Biochemist: An arginine on one of the target's helices touches both helices of our starting design and the loop between them. The target is a CinA family protein from Terrimonas ferruginea, and the design is a 63-residue minibinder.

The target reads: MINANLLNPIRDHLIQEQETLAVAESVTSGLLQFMFSQVDEASRFYEGGITVYNLQQKIRQLAVDPVHARQTNCVSEKVAEQMAKHVARLFGSNWGIGITGYASPVPEGNNKVYAYLAIAHGKEICYKGRLEAPEENAMAANQNYYAKSALTKLLMCLEQVVS

The starting binder reads: MTDEEFLELIYKAIEYIYDNLPDEEYFPYRGFFVDALYYQDNGGKFSEEDREFIIRLARKFAQ

Modelled complex:
């Protein structure tokens, strides 16, 4: 299993605490959802996820703030936070992950490659931040980097939380 | 109230509902306000009566 050094501890933490996880993706387009589905005993902690690939679906499925999202082409820290909090509520999970960004240079991102990642636990944001990627990388390499970064930050959050 | 202020009020109600309502209340209000948000953001026009109703209801939840 790819990323077993991150996925297995995440599973063990969540199962031990009797907590669950849901994910909301844009730029990673289901890659993070796929990674969680490969974990033994995933059904004990993984509620599922959703890919919301445009503004309309972010509004409709995850109640993302349309005014702010339009101003930022859906790529901001606030959009990632809303995705994380709202996917957790949508799936009834304790934890939510939200990720939105660019996997390749486009005019809307000023030809830069970056994403915002947020991780929610209940109503609180445990992690929020910007991930930078090289402009010359293949799109798939950047998507894998973003998904792996989400696993890394989730594990950090789980290791810090005291139940 | 401007259309922008109206959208903002609807969104504040959504944030409150996501944060504070138990499941049996959450789903009906979520459905109502998300549909209103989506319609308004896509250029929909509520009647004056419906707009006033949405405002009154949203104010119960907006902080």

Structural biologist: That arginine is Arg89, in a site made of helices and a loop running through Ala63, Val64 and Asp65. All the structures and outcomes here are computed predictions, and none is measured. Each candidate is compared with the baseline, the best binder so far.

Biochemist: What does Ile17→Pro do, in the binder's first helix?

Structural biologist: It is predicted to diminish binding. The backbone of Ile17 hydrogen-bonds to the target's Arg89, and with proline no reliable complex emerges. Proline lacks the amide hydrogen a helix needs, so it may distort this stretch.

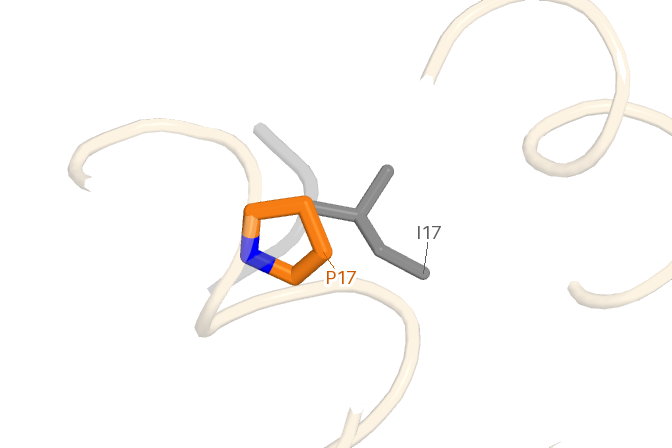
Ile17→Pro, with no target residue near enough to draw; close-ups show old side chains in gray, new ones in orange and target residues in blue. These views use one predicted model apiece and draw its polar contacts as dashes; the text follows the consensus of the predictions, so the two can differ.

Biochemist: And Tyr18→Ser, next door?

Structural biologist: The modelled interaction gets much weaker. Tyr18 lies against the target's Ala63, His86 and Arg89, and its backbone bonds to that arginine. The serine version has no dependable placement, probably because so small a side chain cannot cover the ring's surface.

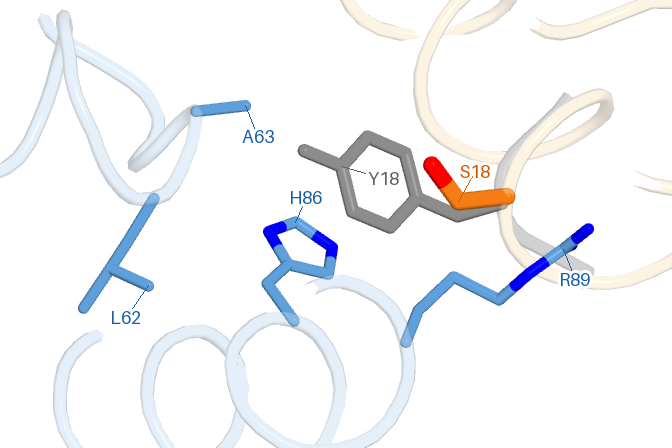
Tyr18→Ser laid onto the baseline's pose, with target Leu62, Ala63, His86 and Arg89.

Biochemist: How about Asp23→Pro, early in the second helix?

Structural biologist: Predicted binding diminishes. Asp23 forms a salt bridge with the target's Arg89, and the candidate's docking is uncertain. Proline often fits at the start of a helix, so the missing charge is the likelier cause.

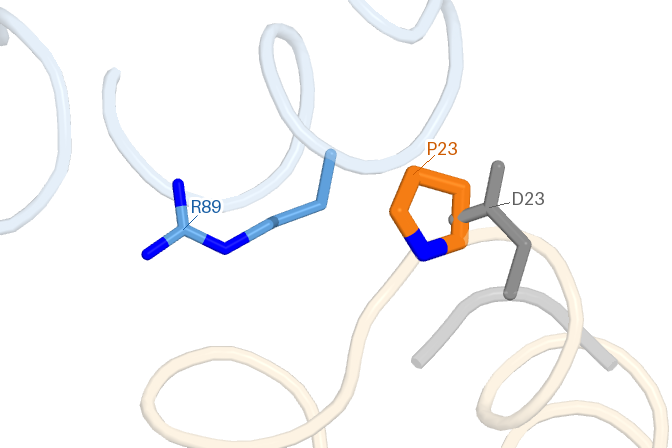
Asp23→Pro beside target Arg89.

Biochemist: Further along that helix, what about Tyr38→Phe?

Structural biologist: The modelled interaction stays about the same, so the baseline keeps tyrosine. Both rings rest on the target's Gln56, Ile59 and Arg60, which suggests that the hydroxyl adds little.

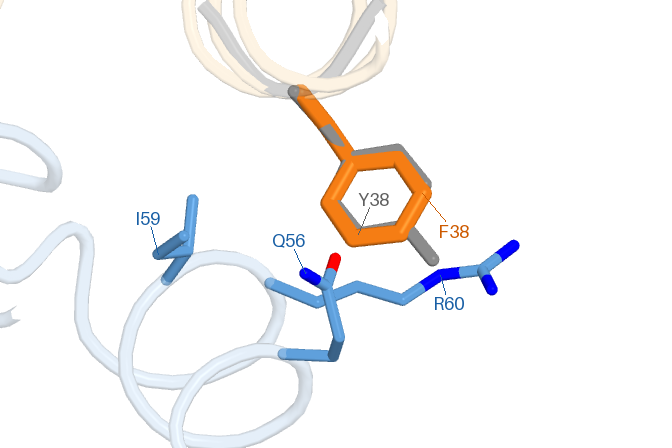
Tyr38→Phe with target Gln56, Ile59 and Arg60.

Biochemist: What happens with Tyr26→Val, also in the second helix?

Structural biologist: That weakens the modelled interaction. Tyr26 leans on the target's Arg89, and with valine the binder finds no convincing position. An aromatic face suits arginine's flat, charged end, which a short, branched side chain may not reach.

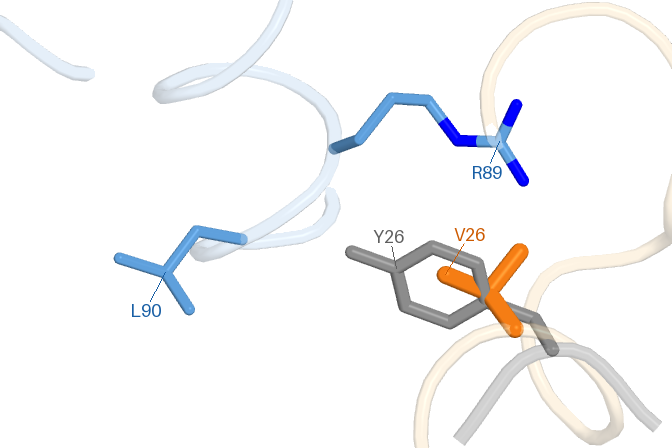
Tyr26→Val with target Arg89 and Leu90.

Biochemist: Back in the first helix, how does Tyr18→Phe fare?

Structural biologist: It is predicted to boost binding and becomes the baseline. The ring keeps the target's His86 and Arg89 and trades Ala63 for Lys85. Elsewhere, binder Tyr26 gains a hydrogen bond to His86, Phe27 meets Arg89, and Leu7 reaches target Val67. Binder Asp19 loses its salt bridge to Lys85, and Leu37 its contact with target Ile59. The gain may reflect this resettling more than the hydroxyl's removal itself.

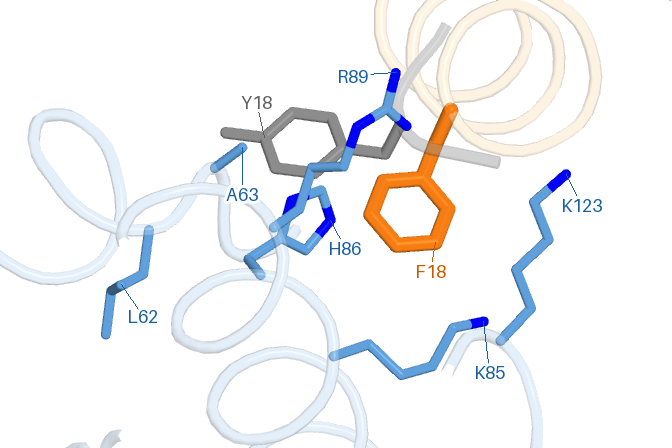
Tyr18→Phe with target Ala63, Lys85, His86 and Arg89 among its neighbours.

Biochemist: And Tyr11→Leu, in the same helix?

Structural biologist: Expected binding diminishes sharply. Tyr11 covers the target's Val64, Asp65 and Gln82, hydrogen-bonding to Gln82 and the Ala63 backbone. Leucine yields no trustworthy complex. It removes both ring and hydroxyl, so this candidate cannot separate their roles.

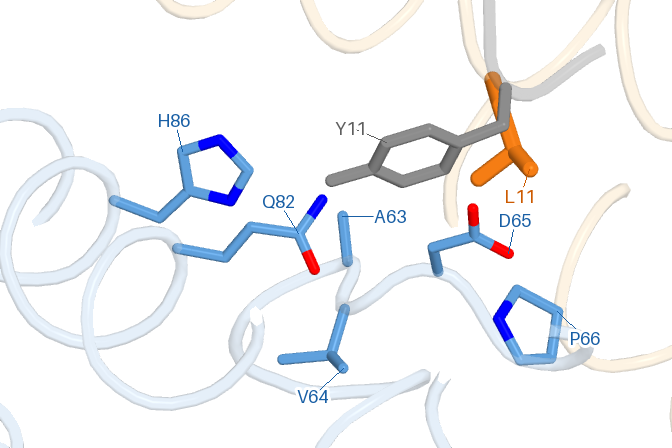
Tyr11→Leu with the target's Ala63 to Pro66 stretch, Gln82 and His86.

Biochemist: What does Asp23→Ser do?

Structural biologist: The modelled interaction becomes far weaker, and the binder has no clear position. Serine is polar but cannot replace the salt bridge to the target's Arg89. As with proline, lost charge seems the best explanation.

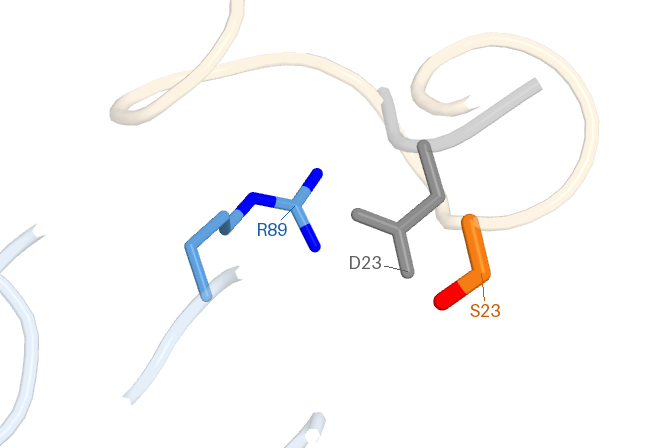
Asp23→Ser beside target Arg89.

Biochemist: And Tyr38→His?

Structural biologist: It is predicted to diminish binding greatly. In this baseline Tyr38 sits against the target's Gln56 and Arg60, whereas histidine leaves the docking unresolved. Since phenylalanine is tolerated, I infer that this patch prefers a larger, less polar ring.

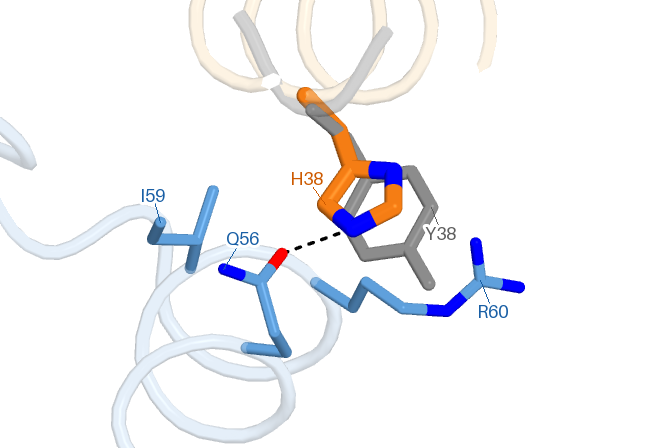
Tyr38→His with target Gln56, Ile59 and Arg60.

Biochemist: What about Asn42→Gly, toward the end of the second helix?

Structural biologist: The modelled interaction gets stronger, and glycine joins the baseline. Asn42 by now only grazes the target's Gln56, as does glycine. Binder Asp41 gains a backbone hydrogen bond to target Arg70, while Tyr11 loses its bond to Gln82. Glycine may let the helix end adjust, but the contacts offer no firm explanation.

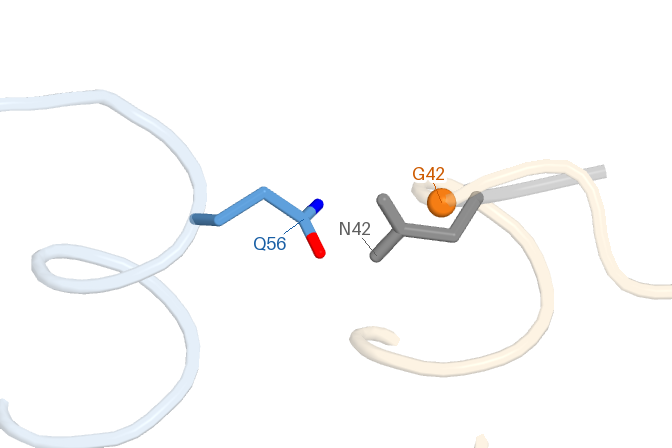
Asn42→Gly beside target Gln56.

Biochemist: How do Asp23→Trp, Tyr38→His and Asp41→Tyr do together?

Structural biologist: Predicted binding diminishes steeply, with no credible complex. All sit in the second helix. Tryptophan gives up the charge facing the target's Arg89, and tyrosine replaces an aspartate that bonds to Gln56, pairs with Arg70 and touches Ile59 and Pro66. Histidine at 38 is already very costly alone, so we cannot judge the other two.

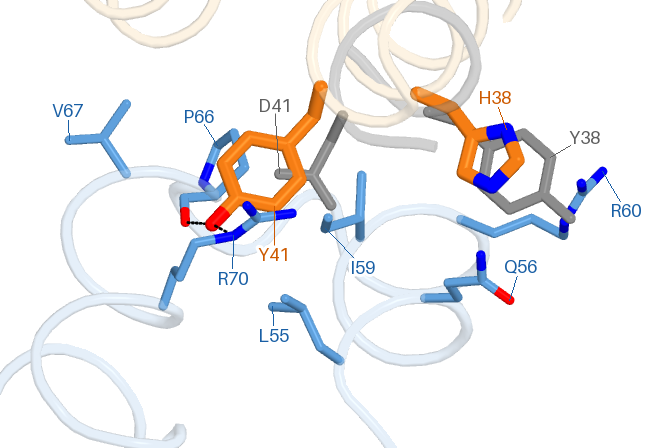
Asp41→Tyr and Tyr38→His with target residues including Gln56, Ile59, Arg60, Pro66 and Arg70.

Biochemist: And Glu8→Thr with Tyr26→Gln and Asp41→Asn?

Structural biologist: That combination makes the modelled interaction much weaker. Glu8, in the first helix, touches the target's Val67, Tyr26 engages His86 and Arg89, and Asp41 pairs with Arg70. The candidate cannot be placed with confidence. Losing the ring at 26 would fit the valine result, but no substitution is isolated here.

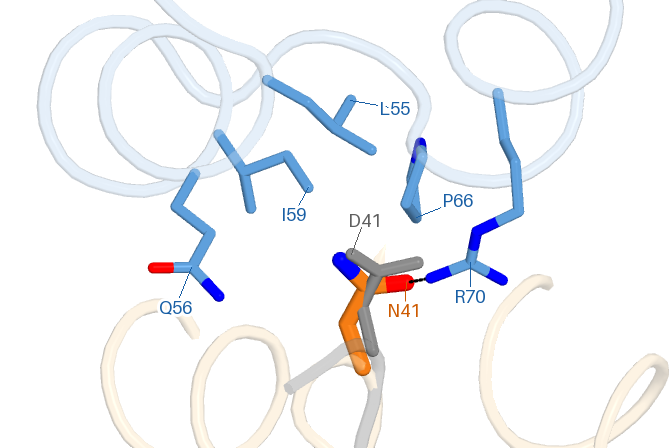
Asp41→Asn with target Leu55, Gln56, Ile59, Pro66 and Arg70.

Biochemist: What comes of Leu37→Met, in the second helix?

Structural biologist: A predicted boost to binding, and we carry it forward. Leucine touches the target's Ile59 and Pro66; methionine keeps both and adds Ala63. Its longer, flexible chain probably fits this nonpolar patch more fully. Binder Ile14 also settles against Ala63, while Tyr11 trades its hydrogen bond to the Ala63 backbone for one to Gln82.

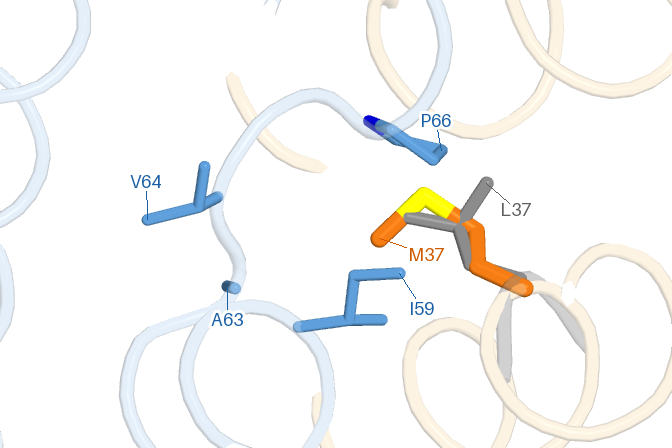
Leu37→Met with target Ile59, Ala63, Val64 and Pro66.

Biochemist: What about Ile14→Val, Asp23→Glu and Arg30→Glu together?

Structural biologist: The modelled interaction weakens greatly. Valine, in the first helix, only brushes the target's Ala63, where isoleucine makes firm contact. In the second helix, neither glutamate holds a lasting contact, so Asp23's salt bridge to Arg89 and Arg30's hydrogen bond to the target's Gln61 backbone both vanish. Binder Leu21 and Tyr26 also lose their bonds to Arg89 and His86. I can't apportion the blame, but keeping the negative charge at 23 does not preserve the bridge here.

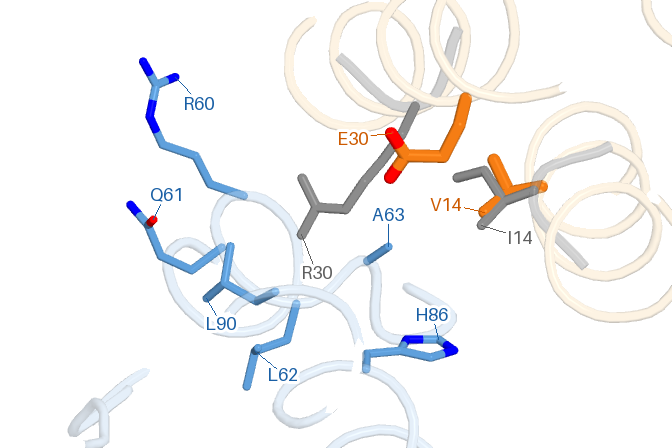
Arg30→Glu and Ile14→Val with target residues including Arg60, Gln61, Ala63 and His86.

Biochemist: And Tyr11→Phe with Gly31→Asn and Asp41→Asn?

Structural biologist: Together they are predicted to boost binding, and all three enter the baseline. Phe11 gives up the hydrogen bond to the target's Gln82 but still lies against it and Asp65, and adds Val64. Asn41 replaces the salt bridge to Arg70 with a hydrogen bond, keeping Gln56, Ile59 and Pro66. Position 31, in the second helix, has no persistent target contact either way, and binder Tyr38 gains a backbone bond to Gln56. None earns the credit alone, though the hydroxyl at 11 and the charge at 41 both appear dispensable.

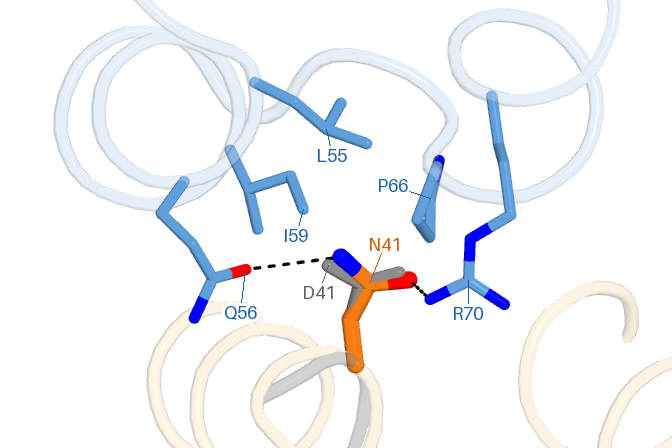
Asp41→Asn with target Leu55, Gln56, Ile59, Pro66 and Arg70.

Biochemist: What if position 18 goes back, with Phe18→Tyr?

Structural biologist: Predicted binding is essentially unchanged, and phenylalanine stays. Tyrosine keeps the target's Lys85, His86 and Arg89, adding a hydrogen bond to the Lys85 backbone and contact with Lys123, while binder Met37 loses Ala63. Phenylalanine's earlier advantage apparently depends on the surrounding sequence.

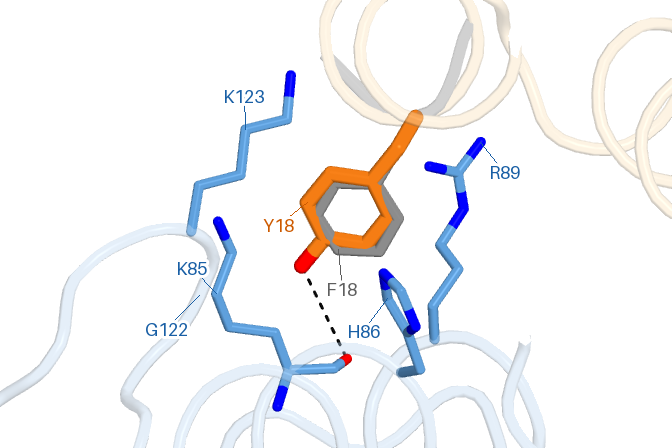
Phe18→Tyr with target Lys85, His86, Arg89, Gly122 and Lys123.

Biochemist: And Val34→Ala, in the middle of the second helix?

Structural biologist: The modelled interaction holds roughly level, so the baseline retains valine. Val34 rests on the target's Arg60 and Ala63, while alanine merely skims those and Ile59. Binder Asp35 gains a salt bridge to Arg60, which may offset the lost packing.

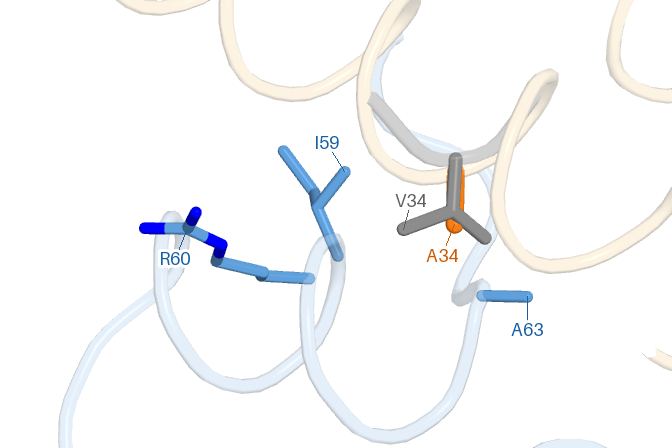
Val34→Ala with target Ile59, Arg60 and Ala63.

Biochemist: How do Glu4→Tyr, Phe11→Glu and Gly42→Ser fare together?

Structural biologist: They are predicted to diminish binding severely, leaving no reliable arrangement. In the baseline, Glu4 in the first helix touches the target's Val67, Gly42 grazes Gln56, and Phe11 covers Val64, Asp65 and Gln82. Replacing that ring with a negative charge near Asp65 is a plausible cause, though the other substitutions may contribute.

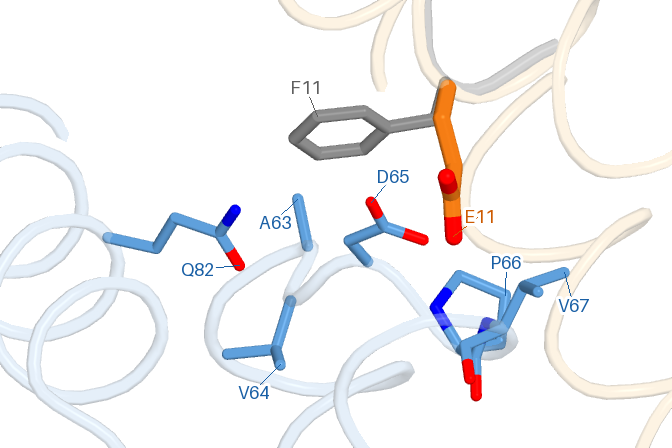
Phe11→Glu laid onto the baseline's pose, with the target's Ala63 to Val67 stretch and Gln82.

Biochemist: Which design comes out best overall?

Structural biologist: The one carrying Tyr11→Phe, Tyr18→Phe, Gly31→Asn, Leu37→Met, Asp41→Asn and Asn42→Gly. Its modelled interaction is far stronger than the starting binder's, and its interface is predicted with confidence.

Its sequence is: MTDEEFLELIFKAIEYIFDNLPDEEYFPYRNFFVDAMYYQNGGGKFSEEDREFIIRLARKFAQ

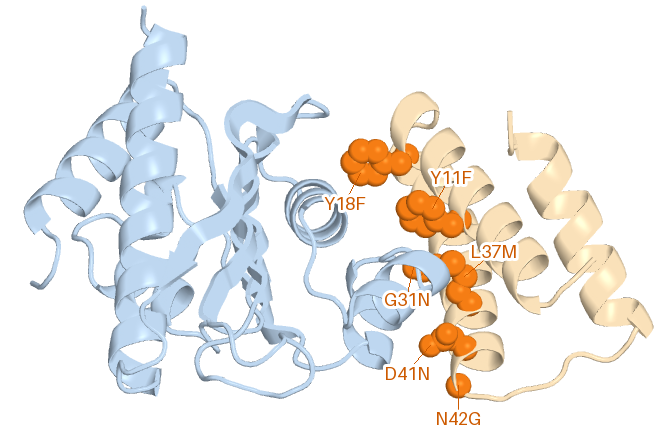
The final complex, with the target in pale blue, the binder in pale orange and side chains that differ from the start as orange spheres.

Biochemist: So what does this target want from a binder?

Structural biologist: Around the target's Arg89, the predictions favor aspartate at binder position 23, tyrosine at 26, and phenylalanine or tyrosine at 18, with an undistorted backbone nearby to accept hydrogen bonds. They favor an aromatic ring at 11 over the target's Val64, Asp65 and Gln82, and tyrosine or phenylalanine at 38 against Gln56 and Arg60. Methionine at 37 suits the nonpolar patch of Ile59, Ala63 and Pro66. Near Gln56 and Arg70, they favor glycine at 42 and accept aspartate or asparagine at 41, while position 34 tolerates valine or alanine. Ile14 and Arg30 seem worth keeping, although neither is changed alone.

The predictions argue against proline at 17, giving up the aspartate at 23, histidine at 38, and swapping the rings at 11, 18 or 26 for smaller, nonaromatic side chains.